User: The target is an LTXXQ motif family protein from Aquaspirillaceae, possibly a single domain of it, and the binder is a nanobody.

Target sequence: MHGRMMGHMHAAMDPAKVDARLDKLKSALKLSNGQQAGWQRYADFVREQAKQHREQFDKMREQTPPTRAPERMERMSEHMQLRMKSMEAMKDETRRFYDTLTDTQKTAFDQAMPQPRHGKR

Starting nanobody: QVQLQESGGGLVQAGGSLRLSCAASGTIFRNKDRGWYRQAPGKEREFVATITYDGRAFYADSVKGRFTISRDNAKNTVYLQMNSLKPEDTAVYYCAVPFYTEGGSVYWGQGTQVTVSS

Predicted starting complex, target first:
């Protein structure tokens, strides 16, 4: 069971799928020349974060899991700390790029991003 | 009041190398990202590379691995080392300062011609 959720996330971080999502987003945004530098920074950051996540996942699969409960809890805590740091960096880079977008482009950006759960309507 | 001066363009055979320079007057650009764009005849101006104030570089996919952007903050100058040049790299190359404002404002240099012959 340990690989089921991680396998799904690892597949979503596949380089070809990441590139396809970025290409789709770029096409929807219709960026001006002045926005292209910010786009490249954002896209490269997304690719780098996906690569690091894949490498961390691969390293975890190669390691023998700890057998004792406190050691498993410690490893889980370390992983969550790394995830928190990664999410903060992603938040900051996303905001930096998003602030260069016009209102129409922001709407397209919002629509292209997966939403975890929509409510009614 | 701010000026960007490109230099280093010219004619080169395919497979060759050129190094472009962009000097900025004054200190206004010391803390800004700097970049290069290019425009081939009949085409829209396209992004080539940027370098952040702290030295992180970003490249268009078409030039990754062949071009290297760098900066010398003491000289207020950015460079574009272009290796393994192809005829498709023929363009006017513009030094640029992207401001990252809503809608994307760019301060442009005058441009320098790069021609790559086969």

What is the site like?

Model: It is mostly helical, covering target residues from N33 to R47 and around T100, with S32, L101 and T102 in loops. Numbering runs sequentially along each chain, without an antibody scheme. All structures and outcomes here are computed, and none is measured.

User: What does the nanobody's E102R/G103N mutant do, taking the starting design as the reference?

Model: Predicted affinity is much lower. In the reference's CDR3, E102 rests against target T102, and the backbone of G103 hydrogen-bonds to target S32 and T100. The mutant has no reliable placement. Arginine removes a like-charge pairing with target D103, so losing glycine's close fit may be the problem, though neither substitution is isolated.

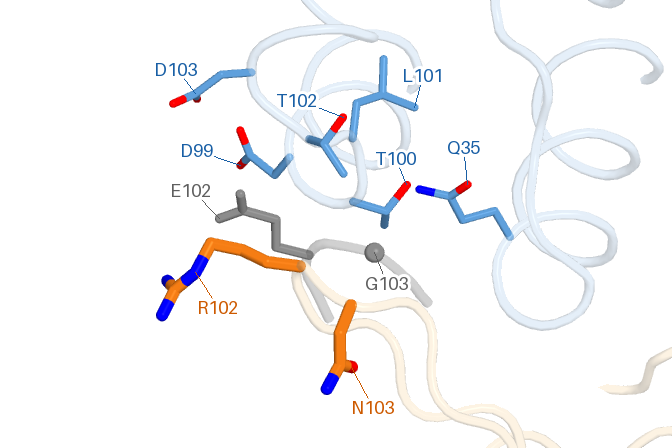
E102R/G103N near target T100, T102 and D103, with old side chains gray, new ones orange and target residues blue. Each close-up shows one of several predicted models, with close polar atoms joined by dashes; a bond that most other predictions lack is treated as absent in the text.

User: What about F58Y/Y59N in CDR2?

Model: Predicted affinity is about the same. Tyrosine keeps the ring that F58 lays against target R41 and D44, and also reaches Q40. Binder Y59's backbone hydrogen bond to Q40 fades to a slight contact with asparagine, so a gain and a loss may cancel.

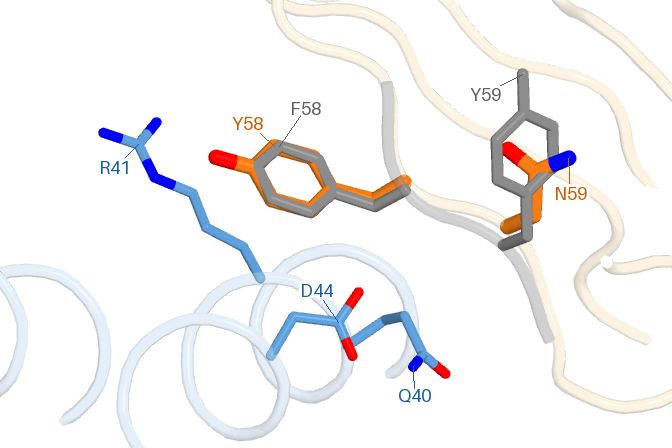
F58Y/Y59N beside target Q40, R41 and D44.

User: And T52D/F58N?

Model: Predicted affinity drops sharply, and the docking becomes uncertain. Binder T52 only grazes target R41. An aspartate might complement that arginine, but asparagine at 58 gives up the broad ring covering R41 and D44, plausibly the greater cost.

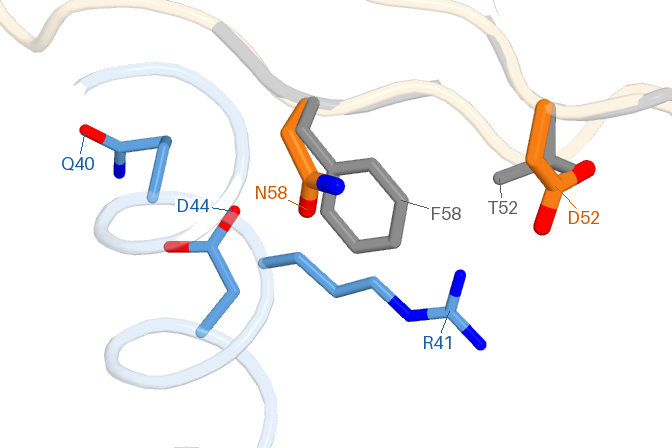
T52D/F58N overlaid on the reference pose, near target Q40, R41 and D44.

User: How does Y100L/T101A in CDR3 fare?

Model: It is much lower in predicted affinity, with no dependable pose. Binder Y100 lies over target A37, G38 and T100, while binder T101 only brushes target D99 and T100. Leucine may cover that surface less well than a flat ring, although alanine could contribute.

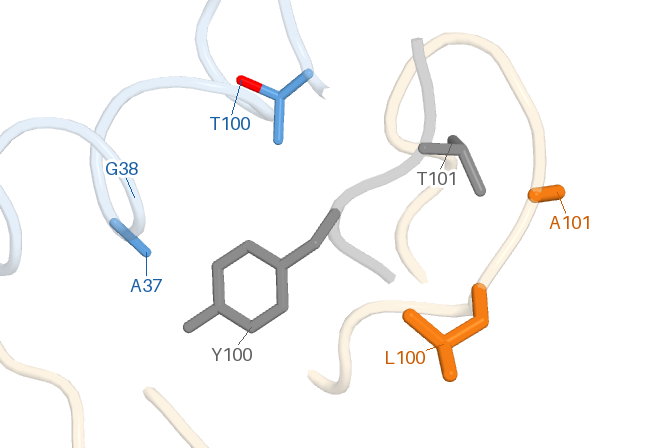
Y100L/T101A overlaid on the reference pose, near target A37, G38 and T100.

User: What happens with Y100T/G103M?

Model: Predicted affinity falls far below the reference, and no clear binding mode emerges. The binder loses its ring over target A37 and G38 and gains a long side chain where its backbone approaches target S32 and T100. Either could be disruptive.

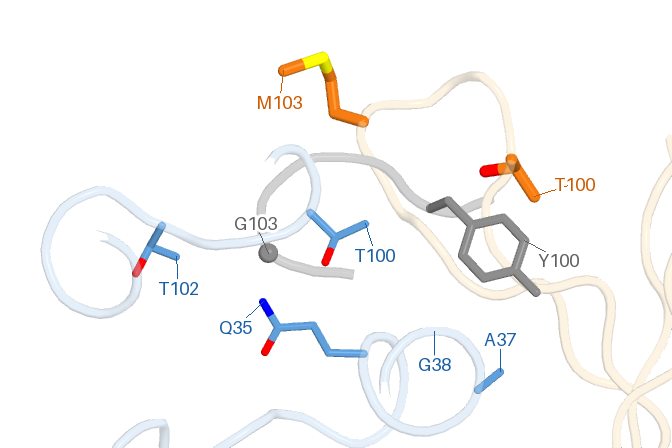
Y100T/G103M overlaid on the reference pose, near target A37, G38, T100 and T102.

User: And Y100M/G103T at the same positions?

Model: Predicted affinity is lower. The nanobody adopts a different pose, in which its M100 has no consistent partner and its T103 just reaches target M76. The ring contacts and glycine's hydrogen bonds are gone, suggesting that this pair helps locate the loop.

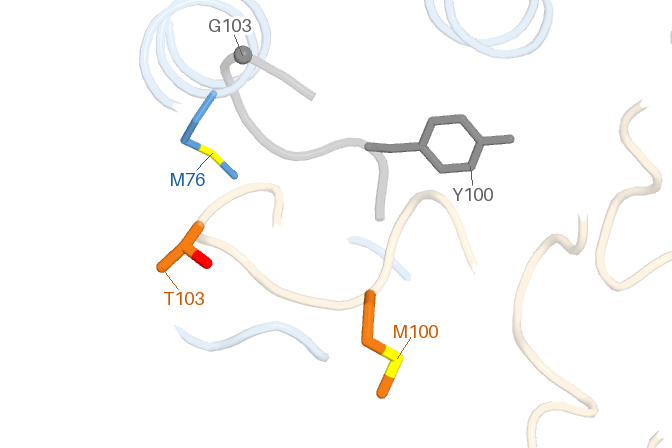
Y100M/G103T near target M76, with the old binder overlaid on the new pose.

User: What does P98D do alone?

Model: It lowers predicted affinity. CDR3's P98 sits against target A37, whereas aspartate only skims G34 and A37. Glycine and alanine offer no side-chain partner for a charge, so this patch probably prefers a nonpolar neighbor.

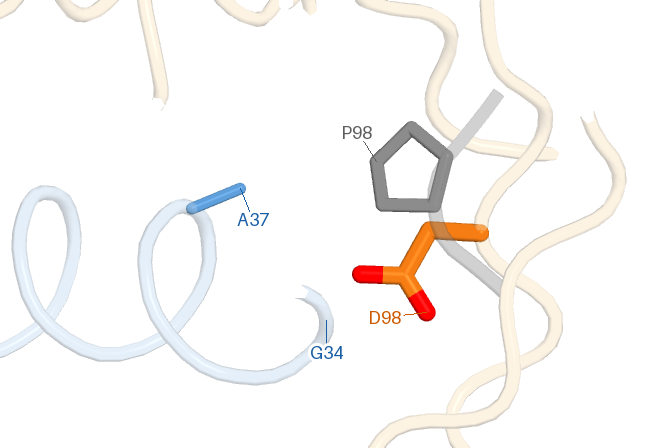
P98D beside target G34 and A37.

User: And T101Y?

Model: Predicted affinity is essentially unchanged. Binder T101 lightly meets target D99 and T100, and tyrosine keeps only the faint T100 contact. Binder V106 also leaves target G34. The larger ring apparently finds little to lie against.

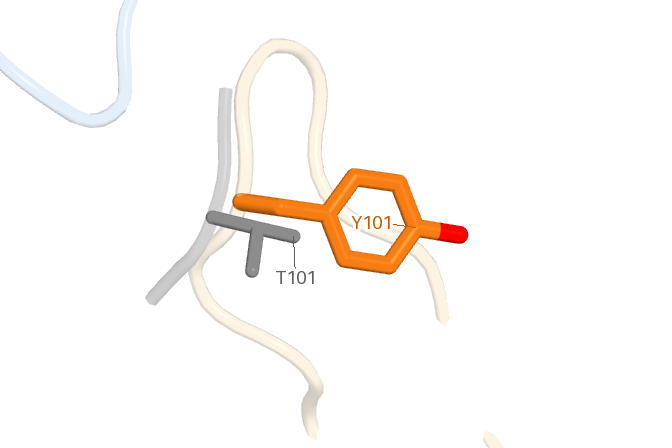
T101Y, with no target residue close enough to be drawn.

User: What about F58Y/E102P?

Model: This mutant is level with the reference in predicted affinity. Binder Y58 preserves the contacts with target R41 and D44. Proline removes E102's negative charge near target D103, but trades firm contact with target T102 for a light touch along D99 to T102.

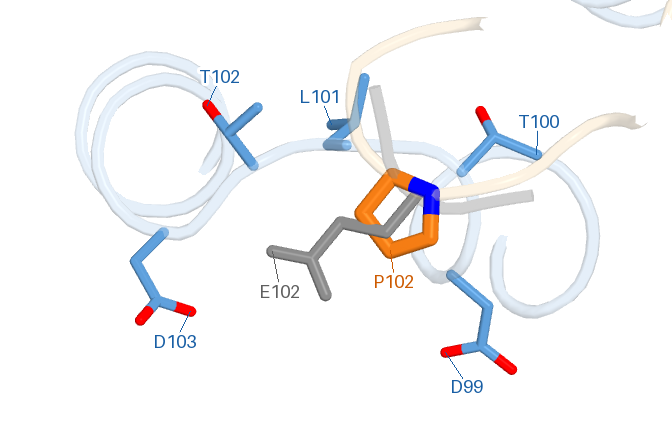
E102P beside target D99 through D103.

User: And I28A/E102P?

Model: Predicted affinity is higher, so this becomes the reference. Position 28 in CDR1 has no lasting target contact as either isoleucine or alanine. Binder P102 again skims target D99 to T102. Relief of repulsion from target D103 or a stiffer loop might help, but proline brings no net gain alongside F58Y, so the contacts cannot assign the credit.

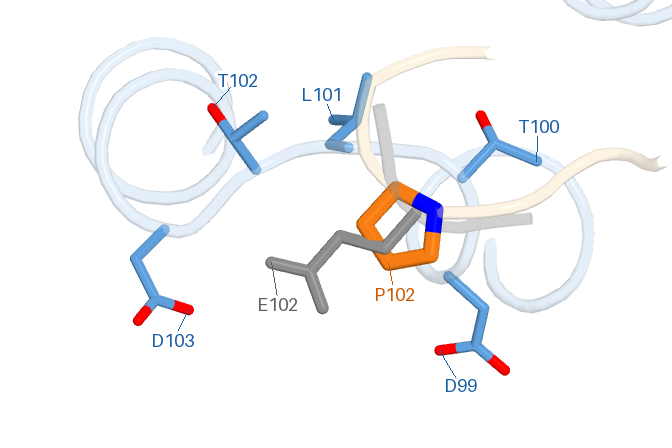
E102P in the I28A/E102P mutant, beside target D99 through D103.

User: With those carried forward, what does R56S/F58E do?

Model: Predicted affinity is far lower, with no trustworthy pose. In the reference, CDR2's R56 is near the similarly charged target R41, and F58 leans on the same helix. Removing a positive charge and adding a negative one looks sensible beside R41, but it sacrifices the ring and could put an acid near target D44.

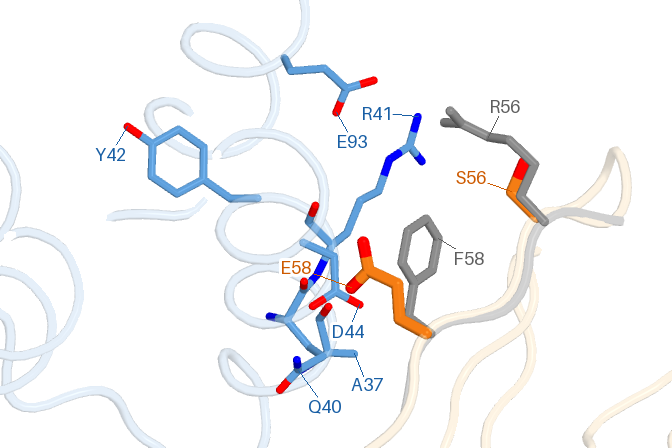
R56S/F58E overlaid on the reference pose, near target Q40, R41, D44 and E93.

User: How about T101I?

Model: It raises predicted affinity and joins the reference. Binder residue 101 only grazes target T100, before and after. Elsewhere, binder F58 gains contact with target Q40, and V106 loses target G34. Isoleucine keeps threonine's branched shape without the hydroxyl and may adjust how the loop sits, but direct contacts do not explain the gain.

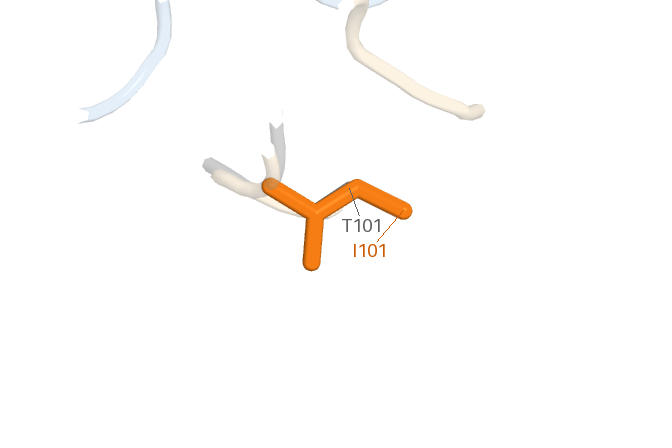
T101I, with no target residue near enough to appear.

User: What does P98I/Y100H do?

Model: Predicted affinity is higher again, and both substitutions are carried forward. Binder I98 keeps proline's nonpolar contact with target A37. Histidine retains a flat ring at binder position 100, though it only brushes target G38 and T100, where tyrosine pressed on T100. Binder D61 also comes near the like-charged target D44. These contacts offer no clear explanation, and neither substitution can be credited alone.

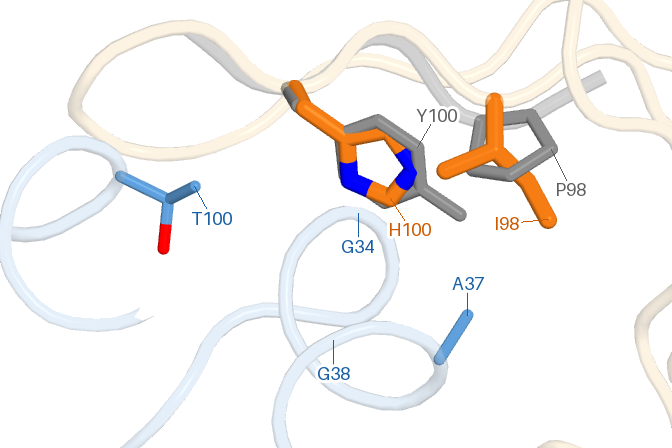
P98I/Y100H beside target G34, A37, G38 and T100.

User: And I101V/P102Q?

Model: Predicted affinity hardly moves, so the reference stays. Valine grazes target T100 as isoleucine does. Glutamine replaces proline's light contacts with a hydrogen bond to the backbone of target L101 and closer contact with L101 and T102. Added contact evidently need not bring a net gain.

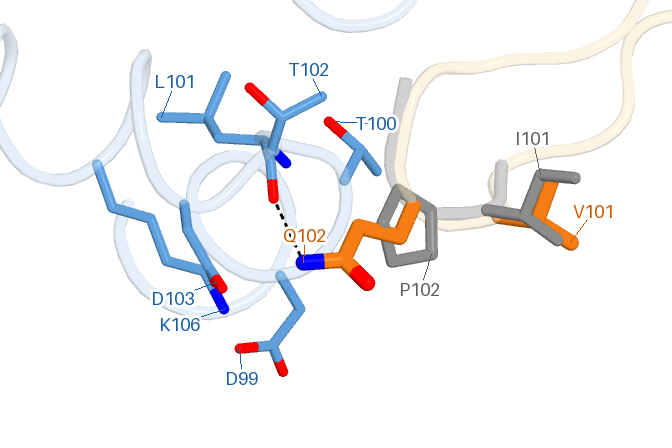
I101V/P102Q near target T100, L101, T102 and D103.

User: What about I98L/F99L?

Model: Predicted affinity is much lower. Binder L98 still meets target A37, but L99 loses F99's faint contact with target G34. Binder H100 gains contacts with target R96 and T100, including a hydrogen bond to R96's backbone, while framework D61 loses its salt bridge to target R47. The binder seems to shift, perhaps because isoleucine's branching or phenylalanine's ring supports CDR3.

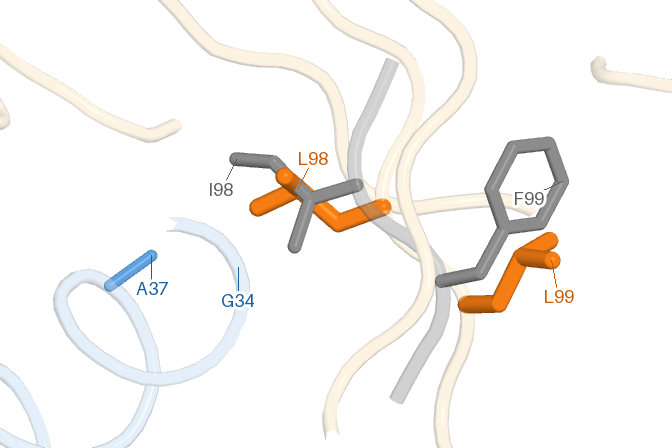
I98L/F99L beside target G34 and A37.

User: And I98Q/F99D?

Model: Here predicted affinity also falls steeply. Binder Q98 trades the nonpolar contact with target A37 for a hydrogen bond to G34's backbone, and D99 has no stable partner. Binder V106 regains target G34, but W108 leaves target N33, and R56 nears the positive target R96. The polar pair probably suits this part of the loop poorly.

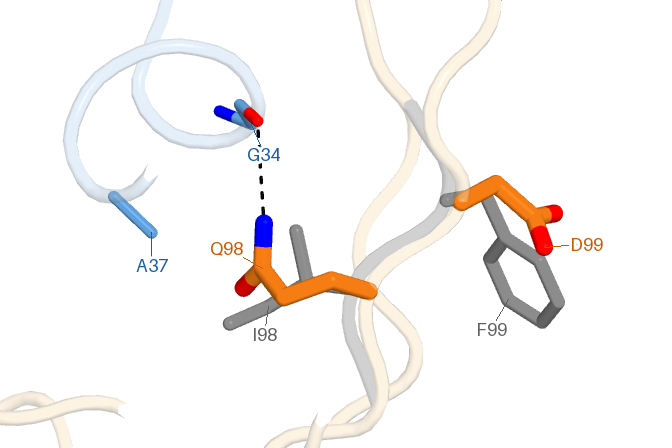
I98Q/F99D beside target G34 and A37.

User: How does F58Y/G103S compare?

Model: Its predicted affinity is far lower. Binder S103 keeps the backbone hydrogen bond to target S32 but loses the one to target T100, and Y58 holds target R41 but not Q40. Binder I98 leaves target A37, and the D61 salt bridge to target R47 breaks. Since F58Y appears in earlier neutral mutants, serine is the likelier cause: even a small side chain may disturb a backbone shape that glycine allows.

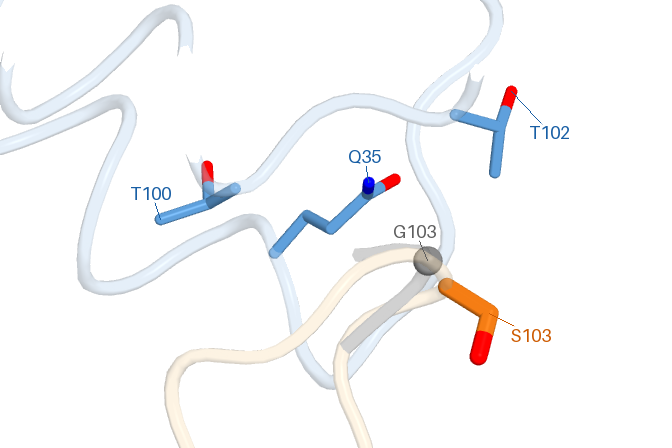
G103S near target Q35, T100 and T102.

User: What does R56Y do by itself?

Model: It greatly lowers predicted affinity and leaves the pose unresolved. Binder R56's only evident interaction is its proximity to the like-charged target R41, so the contacts do not explain this. An apparent repulsion is not enough to show that a residue is dispensable.

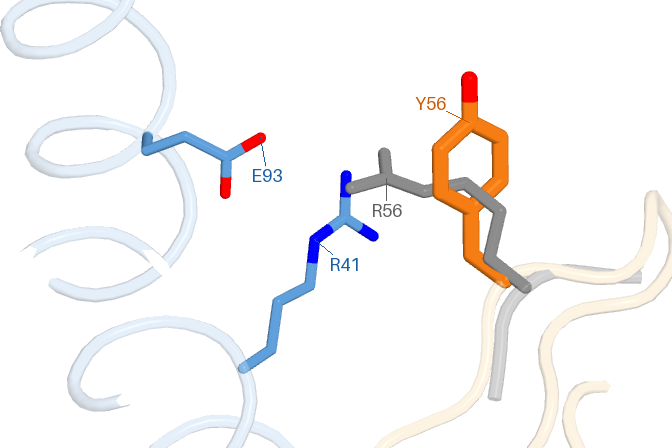
R56Y overlaid on the reference pose, near target R41 and E93.

User: And I98T?

Model: Predicted affinity is lower. Threonine is branched like isoleucine but smaller and polar, and it only skims target G34 and A37, where isoleucine rests firmly on A37. Binder D61 also loses its salt bridge to target R47. Together with P98D, this suggests that position 98 needs nonpolar bulk.

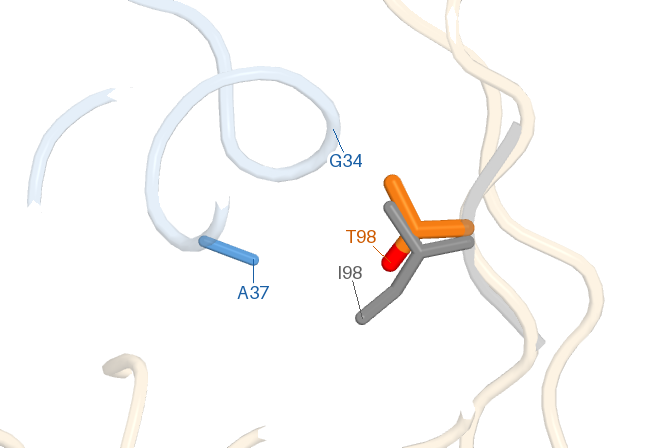
I98T beside target G34 and A37.

User: Which design comes out best overall?

Model: The one carrying I28A/P98I/Y100H/T101I/E102P. Its predicted affinity is much higher than that of the starting design, and its interface is modelled with confidence.

Final nanobody: QVQLQESGGGLVQAGGSLRLSCAASGTAFRNKDRGWYRQAPGKEREFVATITYDGRAFYADSVKGRFTISRDNAKNTVYLQMNSLKPEDTAVYYCAVIFHIPGGSVYWGQGTQVTVSS

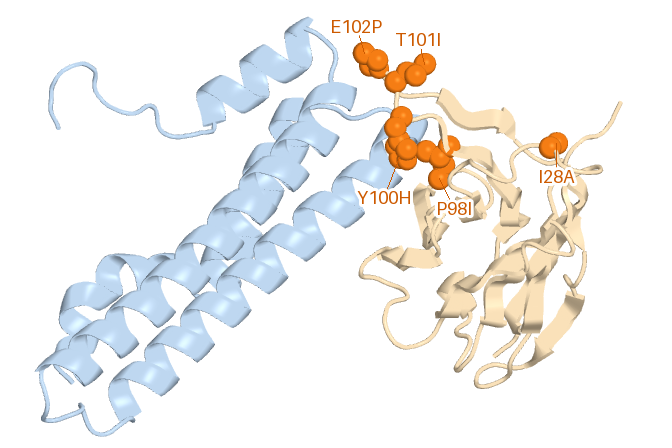
The final complex, with the target pale blue, the binder pale orange and the side chains that differ from the start as orange spheres.

User: So what does this target want from a binder?

Model: The predictions favor nonpolar and aromatic side chains along the target helix from N33 to R41. Binder Y37 and W108 meet N33, F47 covers Q36, A37 and Q40, and T50 and I98 lie against A37. Polar contacts border these: binder Y59 and D61 hydrogen-bond to target Q40, D61 pairs with R47, and K64 with D44. Of these positions only 59 and 98 are varied, so the others' roles rest on the modelled structure.

In the binder's CDR2, the predictions favor arginine at 56 and an aromatic ring at 58. In CDR3, they favor isoleucine or proline at 98, phenylalanine at 99, tyrosine or histidine at 100, and glycine at 103, whose backbone bonds to target S32 and T100. The preferences at 58, 99, 100 and 103 are inferred from paired substitutions. Positions 101 and 102 are more tolerant, with isoleucine and proline in the best design.

The predictions argue against polar residues facing target A37, giving up the rings at binder positions 58, 99 and 100, adding a side chain at 103, and replacing R56 merely because it sits near another positive charge.